Student: A loop proline, between a threonine-containing stretch and an aspartate, marks this site on the protein component of ribonuclease P from Lentisphaerota. The binder is a nanobody.

Target sequence: MVLHCRMSETRTRYRRGRNPAFGKSARLTCQKNLQLVKSQGQKRSGRLCLVLVLKTPPDQQRRVAFLISRRYALSAVLRNRARRLFREAFRQLYAQLPPLWLLMIPRQRMKHCKLPELLEELRGLLADELSRHSS

Starting nanobody: QVQLQESGGGLVQAGGSLRLSCAASGRTDGIIVMGWFRQAPGTEREFVAAILVKYGVPYYADSVKGRFTISIDKAKNTVYLQMNSLKPEDTAVYYCAATRAIRKGVTERYWGQGTQVTVSS

This is the structural model for those sequences.
């Protein structure tokens, strides 16, 4: 039996204004999909975070996962803060991104950064992908 | 480097079925994903389906879910697209695509010549 990973739109989980879910169908899930990004993604390092970029996503969608481990922080409060920052940063970049899968990993300096700093770094790390074709 | 040969296209009435095949040859070590795109006249090429070669994990565009099934025969380096309940809007040239890992963090995509699928009402 072949184990199937499915990523589909989860429209029933979104609530306007209260706890905005990560953009619809933008979550990268399933261990096999994460392993693909880990093994084949292009690694790009910044001061605040590391990203792995898979520019040829199998499903031709924009998807992201966050790898926020106890090595980064033992405190769940700190891990949740990193998750919120990554989620908001990705949400702000989403419309400008082409199809790709991203894995975002915080570095120690991210514990003290604010969203504008993270966005600036991510725009730099993803500059090629954020460029418009018509330019 | 990688050559992709599609077959199985043709003319079919709405509601009918077709099965496309795509055989990969050449430098097939390192192919990680195979799949299908399609292009109707006056439109951009759009994603249809793909499958992870190692694990057989499939992916589908929303417009074909439940009607199309992708599968792979690893021994033959061949992917198949079973297309059921075909609609006139499925009419297009279908292109096989393969993604090959070239080196750490670098992938390259290869395309077949395309096969015409025409669905008449």

How should I read the comparisons?

Tutor: Every structure here is computed rather than measured, as is every gain, loss or tie. Each variant is compared with the template, the best design so far. Numbering is sequential along each chain and follows no antibody scheme. Mutated residues are the nanobody's, and the partners they touch are the target's.

Student: Ile32 in CDR1 touches Gln40, Val57 in CDR2 touches Cys5 and Lys32, and Arg109 in CDR3 grazes Thr56, Pro57 and Gln60. What about Ile32 to Leu, Val57 to Ile and Arg109 to His?

Tutor: Predicted binding is about unchanged, so the template stays. Leu32 and Ile57 keep the same partners, and His109 rests against Thr56. The nanobody gains a backbone hydrogen bond to Gln40 but loses its hydrogen bond to Thr56, perhaps an even trade.

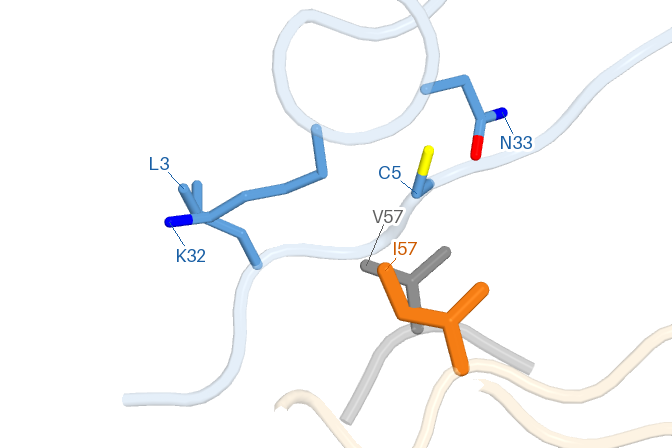
Val57 to Ile, with the old side chain gray, the new one orange, and target residues including Cys5 and Lys32 blue. These views use one predicted model apiece and draw its polar contacts as dashes; the description keeps to bonds found in a majority of the models.

Student: Tyr55 in CDR2 lies against Lys32. What does Tyr55 to Phe do?

Tutor: It scores level with the template, which stays. The ring still meets Lys32, suggesting that the hydroxyl adds little.

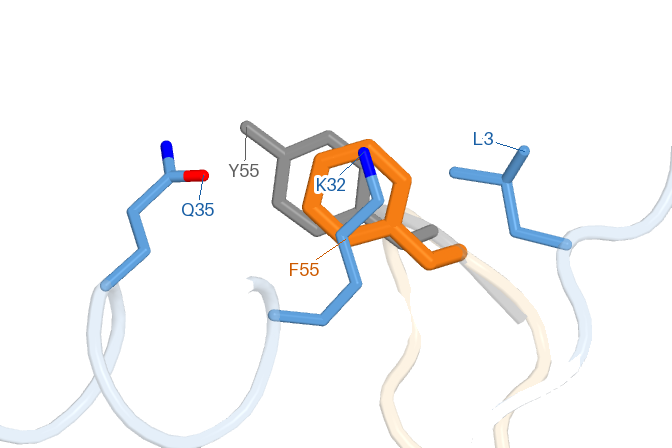
Tyr55 to Phe beside target Leu3, Lys32 and Gln35.

Student: In CDR3, Ala101 skims Gln40, and Arg109 skims Thr56, Pro57 and Gln60. How about Ala101 to Leu with Arg109 to Asn?

Tutor: That variant is predicted to bind far more weakly. It has no reliable placement on the target, so contacts cannot explain the loss.

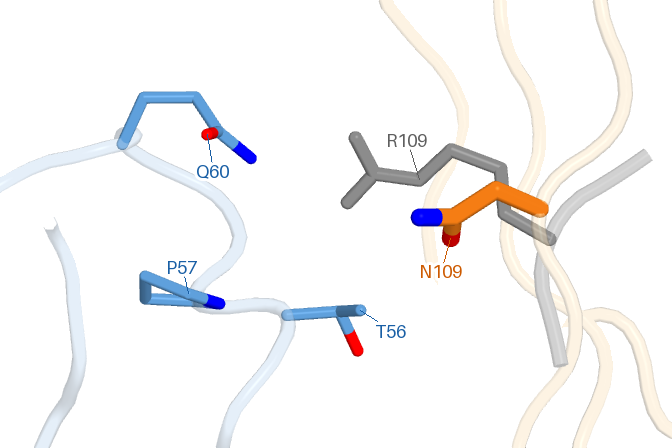
Arg109 to Asn near target Thr56, Pro57 and Gln60.

Student: Suppose Ala101 to Leu, by Gln40, comes with Tyr55 to Phe, by Lys32, and Gly56 to Tyr, where there is no steady contact?

Tutor: This scores below the template. Phe55 keeps Lys32, Tyr56 brushes Val2, and Leu101 settles against Gln40. Since Phe55 alone is neutral, suspicion falls on enlarging the small residues, though the contacts show no clear cause.

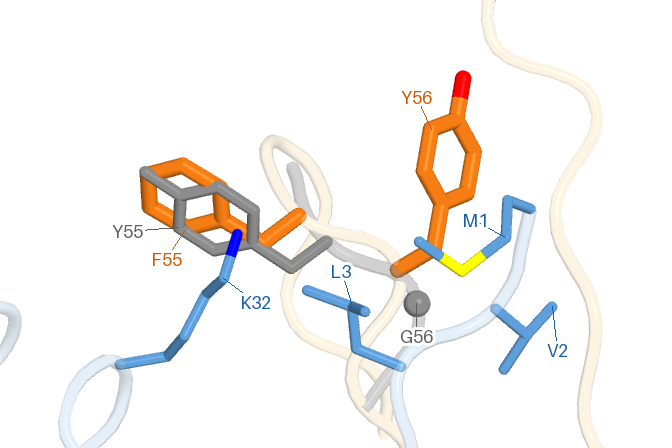
Tyr55 to Phe and Gly56 to Tyr near target Val2 and Lys32.

Student: Tyr59 in CDR2 hydrogen-bonds to Asn33 and also touches Met7, Pro58, Asp59 and Trp101. The nanobody's own Pro58 meets His4, and Ile32 meets Gln40. What of Ile32 to Lys, Pro58 to Gln and Tyr59 to Ser?

Tutor: Together they are predicted to diminish binding sharply, and no dependable complex emerges. Losing the well-connected tyrosine is a plausible cause, but this variant cannot isolate it.

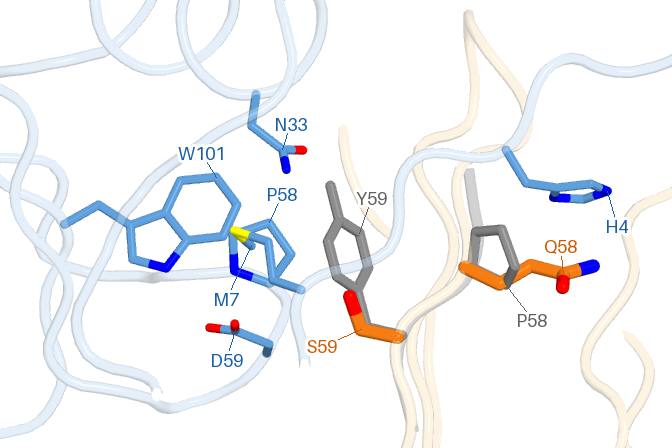
Tyr59 to Ser and Pro58 to Gln, laid onto the earlier design's pose, near target His4, Asn33 and Trp101.

Student: And Tyr59 to Asn alone, among those same partners?

Tutor: It is predicted to bind more weakly. Asn59 still hydrogen-bonds to Asn33, but the ring's packing disappears and the nanobody shifts. Apparently the hydrogen bond alone is not enough.

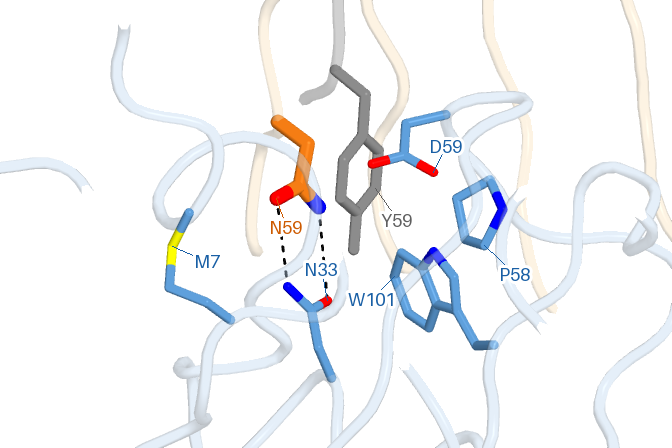
Tyr59 to Asn amid target Asn33, Pro58, Asp59 and Trp101.

Student: Val33 in CDR1 sits on target Pro58, while Gly105 in CDR3 lightly touches Gln40, Gly41 and Gln42. What follows from Val33 to Phe with Gly105 to Thr?

Tutor: The pair scores far below the template, with no trustworthy binding geometry. Either larger residue might crowd the interface.

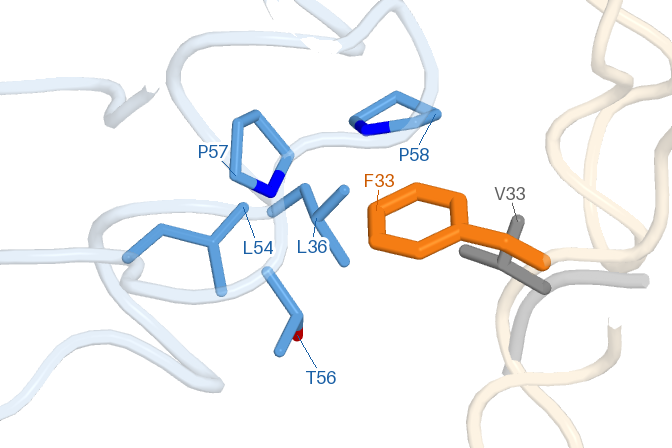
Val33 to Phe near target Leu36, Leu54 and Pro58.

Student: Take Tyr55 to Phe, Val106 to Thr and Arg109 to Asp. Tyr55 meets Lys32, Val106 in CDR3 grazes Gln40, and Arg109 grazes the Thr56 loop.

Tutor: The result is roughly a tie, and the starting design remains the template. Phe55 touches Lys32 and Gln35, Thr106 has no steady partner, and Asp109 only brushes Thr56. Again, a backbone hydrogen bond gained at Gln40 may offset the hydrogen bond lost at Thr56.

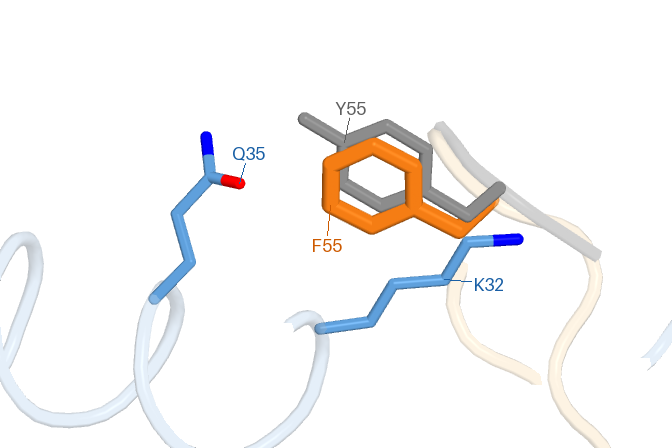
Tyr55 to Phe with target Lys32 and Gln35.

Student: What about Val33 to Leu, on target Pro58, with Val57 to Gln, against Cys5 and Lys32?

Tutor: This variant is predicted to bind more tightly and becomes the template. Leu33 stays on Pro58, Gln57 keeps only Cys5, and the nanobody's Leu52 switches from target Pro58 to Leu36. Leucine may cover the nonpolar proline ring better, but either mutation could be responsible.

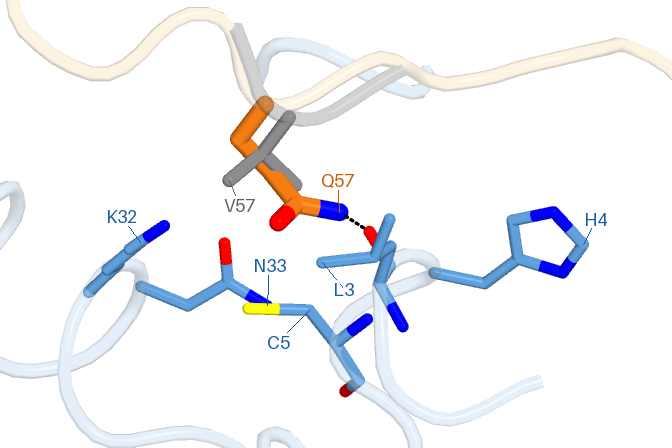
Val57 to Gln near target Cys5, Lys32 and Asn33.

Student: So Leu52 in CDR2 now meets Leu36, while Tyr59 holds Asn33, Pro58, Asp59 and Trp101. How does Leu52 to Ala with Tyr59 to Lys fare?

Tutor: It scores far below the new template and cannot be placed with confidence. Both mutations remove nonpolar surface, which probably undermines the packing.

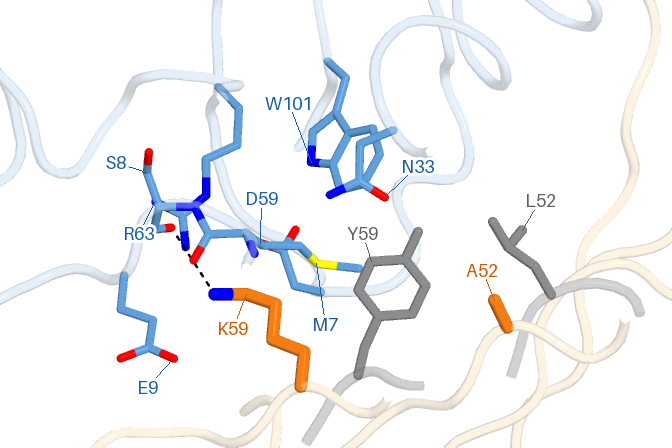
Tyr59 to Lys and Leu52 to Ala, with target Asn33, Asp59 and Trp101.

Student: Thr107 in CDR3 hydrogen-bonds to Thr56. What does Thr107 to Gln do?

Tutor: It is predicted to boost binding and joins the template. Gln107 keeps the bond to Thr56 and adds one to the backbone of Gln40. Its longer reach and its amide, which both donates and accepts hydrogen bonds, seem to let it bridge the target's helix and loop.

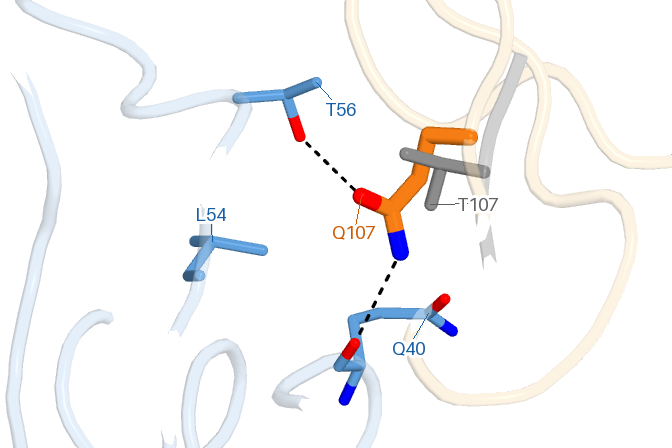
Thr107 to Gln among target Gln40, Leu54 and Thr56.

Student: In this template, Gly105 shares a backbone-to-backbone hydrogen bond with Gln40. What about Gly105 to Glu?

Tutor: The variant is predicted to bind more weakly. Glu105 lies against Gly41 and Gln42, but the nanobody loses hydrogen bonds from its Lys104 to the Lys38 backbone and from its Gln107 to Thr56. A side chain here probably distorts CDR3.

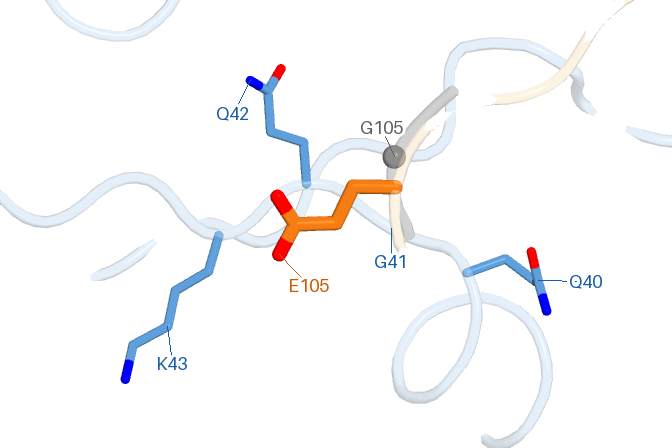
Gly105 to Glu beside target Gln40, Gly41 and Gln42.

Student: And Gly105 to Gln, at that same spot by Gln40?

Tutor: That scores far below the template. Gln105 touches Gln42, and the same hydrogen bonds disappear. Because glutamine is uncharged, the likely problem is losing glycine's small size or backbone freedom.

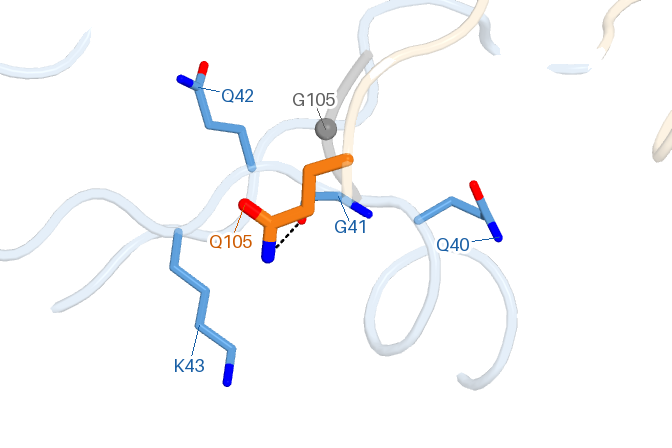
Gly105 to Gln beside target Gln40, Gly41 and Gln42.

Student: What happens with Tyr59 to Trp, where the tyrosine bonds to Asn33 and leans on target Pro58, Asp59 and Trp101?

Tutor: It is predicted to diminish binding greatly. Trp59 keeps the other partners but loses Asn33 altogether. An aromatic ring seems insufficient without tyrosine's shape and hydroxyl.

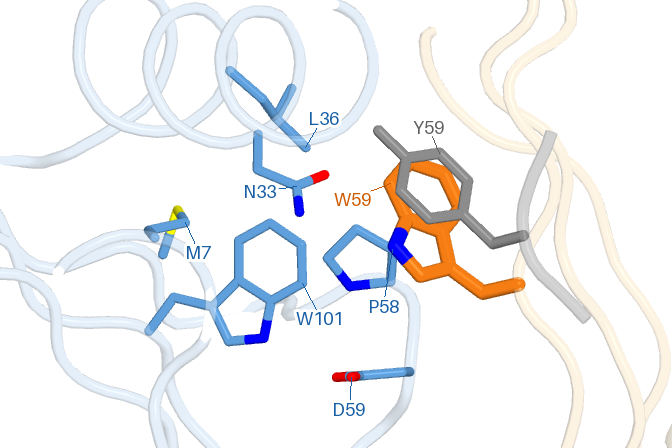
Tyr59 to Trp amid target Asn33, Pro58, Asp59 and Trp101.

Student: Leu52 touches Leu36, Tyr55 touches Lys32, and Thr99 in CDR3 touches Thr56. How about Leu52 to Trp, Tyr55 to His and Thr99 to Val?

Tutor: The combination scores above the template and replaces it. Trp52 spans Lys32, Gln35 and Leu36, while His55 and Val99 keep the old partners. Broader coverage of the helix may outweigh the loss of CDR3 hydrogen bonds from Lys104 and Gly105 to the target backbone, though no mutation is tested alone.

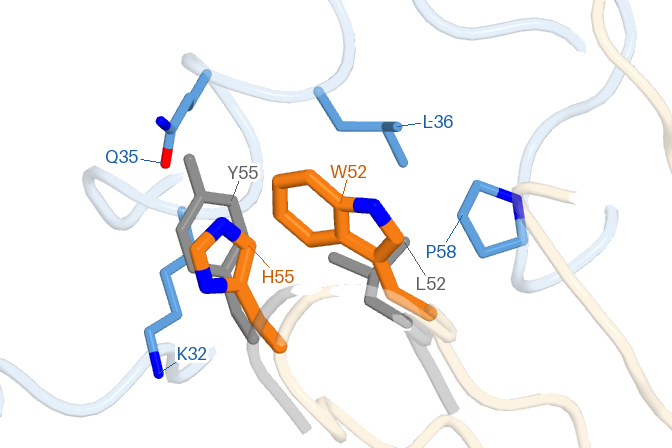
Leu52 to Trp and Tyr55 to His near target Lys32, Gln35 and Leu36.

Student: With Trp52 on that helix, Gln57 bonding to the Cys5 backbone and Gly105 skimming Gln40 through Gln42, what of Trp52 to Ile, Gln57 to Leu and Gly105 to Phe?

Tutor: This variant is predicted to bind much more weakly. Ile52 meets target Pro58 instead of the helix, Leu57 touches Cys5 without a hydrogen bond, and Phe105 rests on Gly41 and Gln42. The nanobody's Gln107 again loses its bond to Thr56. Any of these changes could contribute.

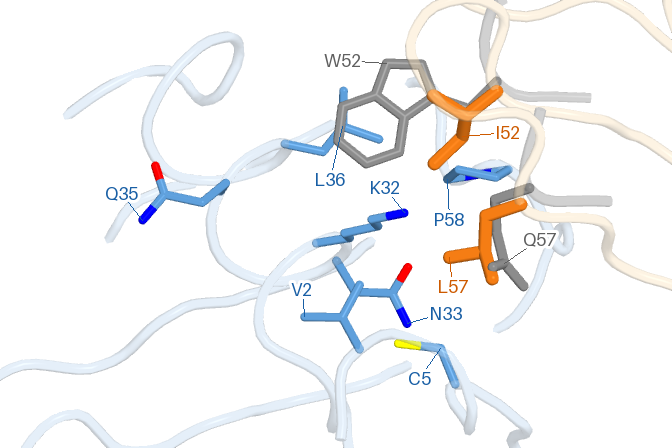
Trp52 to Ile and Gln57 to Leu, with target Cys5, Lys32, Leu36 and Pro58.

Student: And Tyr59 to Gly, at the position touching Asn33, Pro58, Asp59 and Trp101?

Tutor: It scores far below the template. Gly59 merely grazes Lys32, and the nanobody shifts, gaining contacts at Thr56 and Asp59 but losing others, including the hydrogen bond to Cys5. The tyrosine likely helps set the whole orientation.

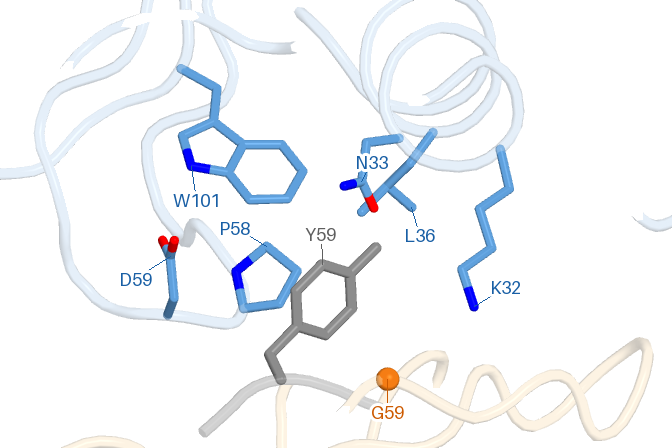
Tyr59 to Gly near target Lys32, Asn33, Pro58 and Trp101.

Student: Gln57 bonds to Cys5, Gly105 skims Gln40 through Gln42, and Arg109 brushes Thr56 and Gln60. What about Gln57 to Tyr, Gly105 to Asp and Arg109 to Gly?

Tutor: They are predicted to diminish binding steeply. Tyr57 touches Cys5 and Lys32 without the hydrogen bond, Asp105 meets Gln42, and Gly109 has no steady partner. The bond from nanobody Gln107 to Thr56 breaks too, which suggests that replacing Gly105 is part of the cause.

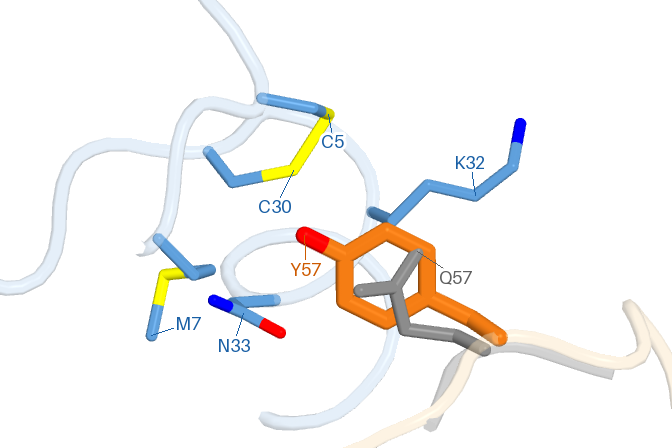
Gln57 to Tyr near target Cys5, Lys32 and Asn33.

Student: Which design comes out best overall?

Tutor: The one carrying Val33 to Leu, Leu52 to Trp, Tyr55 to His, Val57 to Gln, Thr99 to Val and Thr107 to Gln. It is predicted to bind far more tightly than the start, with a confidently modelled interface.

Final nanobody: QVQLQESGGGLVQAGGSLRLSCAASGRTDGIILMGWFRQAPGTEREFVAAIWVKHGQPYYADSVKGRFTISIDKAKNTVYLQMNSLKPEDTAVYYCAAVRAIRKGVQERYWGQGTQVTVSS

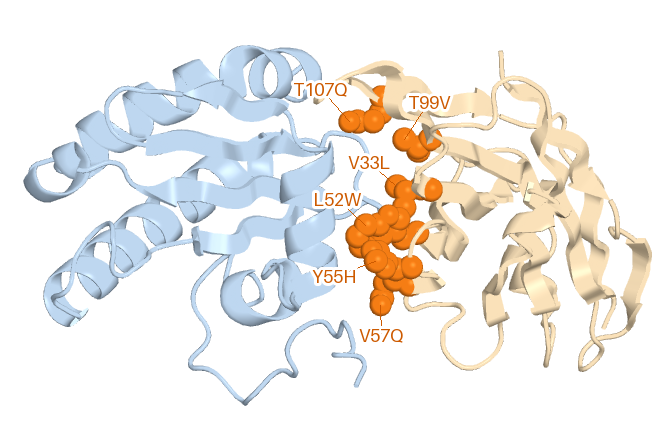
The whole final complex, with the target pale blue, the nanobody pale orange and the side chains that differ from the start as orange spheres.

Student: So what does this target want from a binder?

Tutor: The predictions favor tyrosine at nanobody position 59, hydrogen-bonding to target Asn33 while packing against Pro58, Asp59 and Trp101. They also favor glutamine at 107, linking target Gln40 and Thr56, and glycine at 105.

With less certainty, since these arrive alongside other mutations, they favor leucine at 33 on the target's proline, a broad aromatic at 52 across the helix, and an amide at 57 for the Cys5 backbone. The nanobody's framework residues Phe37 and Phe47 cover the loop around target Gln60, though neither is varied. Positions 55 and 109 appear more tolerant.

The predictions argue most clearly against replacing Tyr59 or adding a side chain at 105, where new contacts seem to cost existing hydrogen bonds.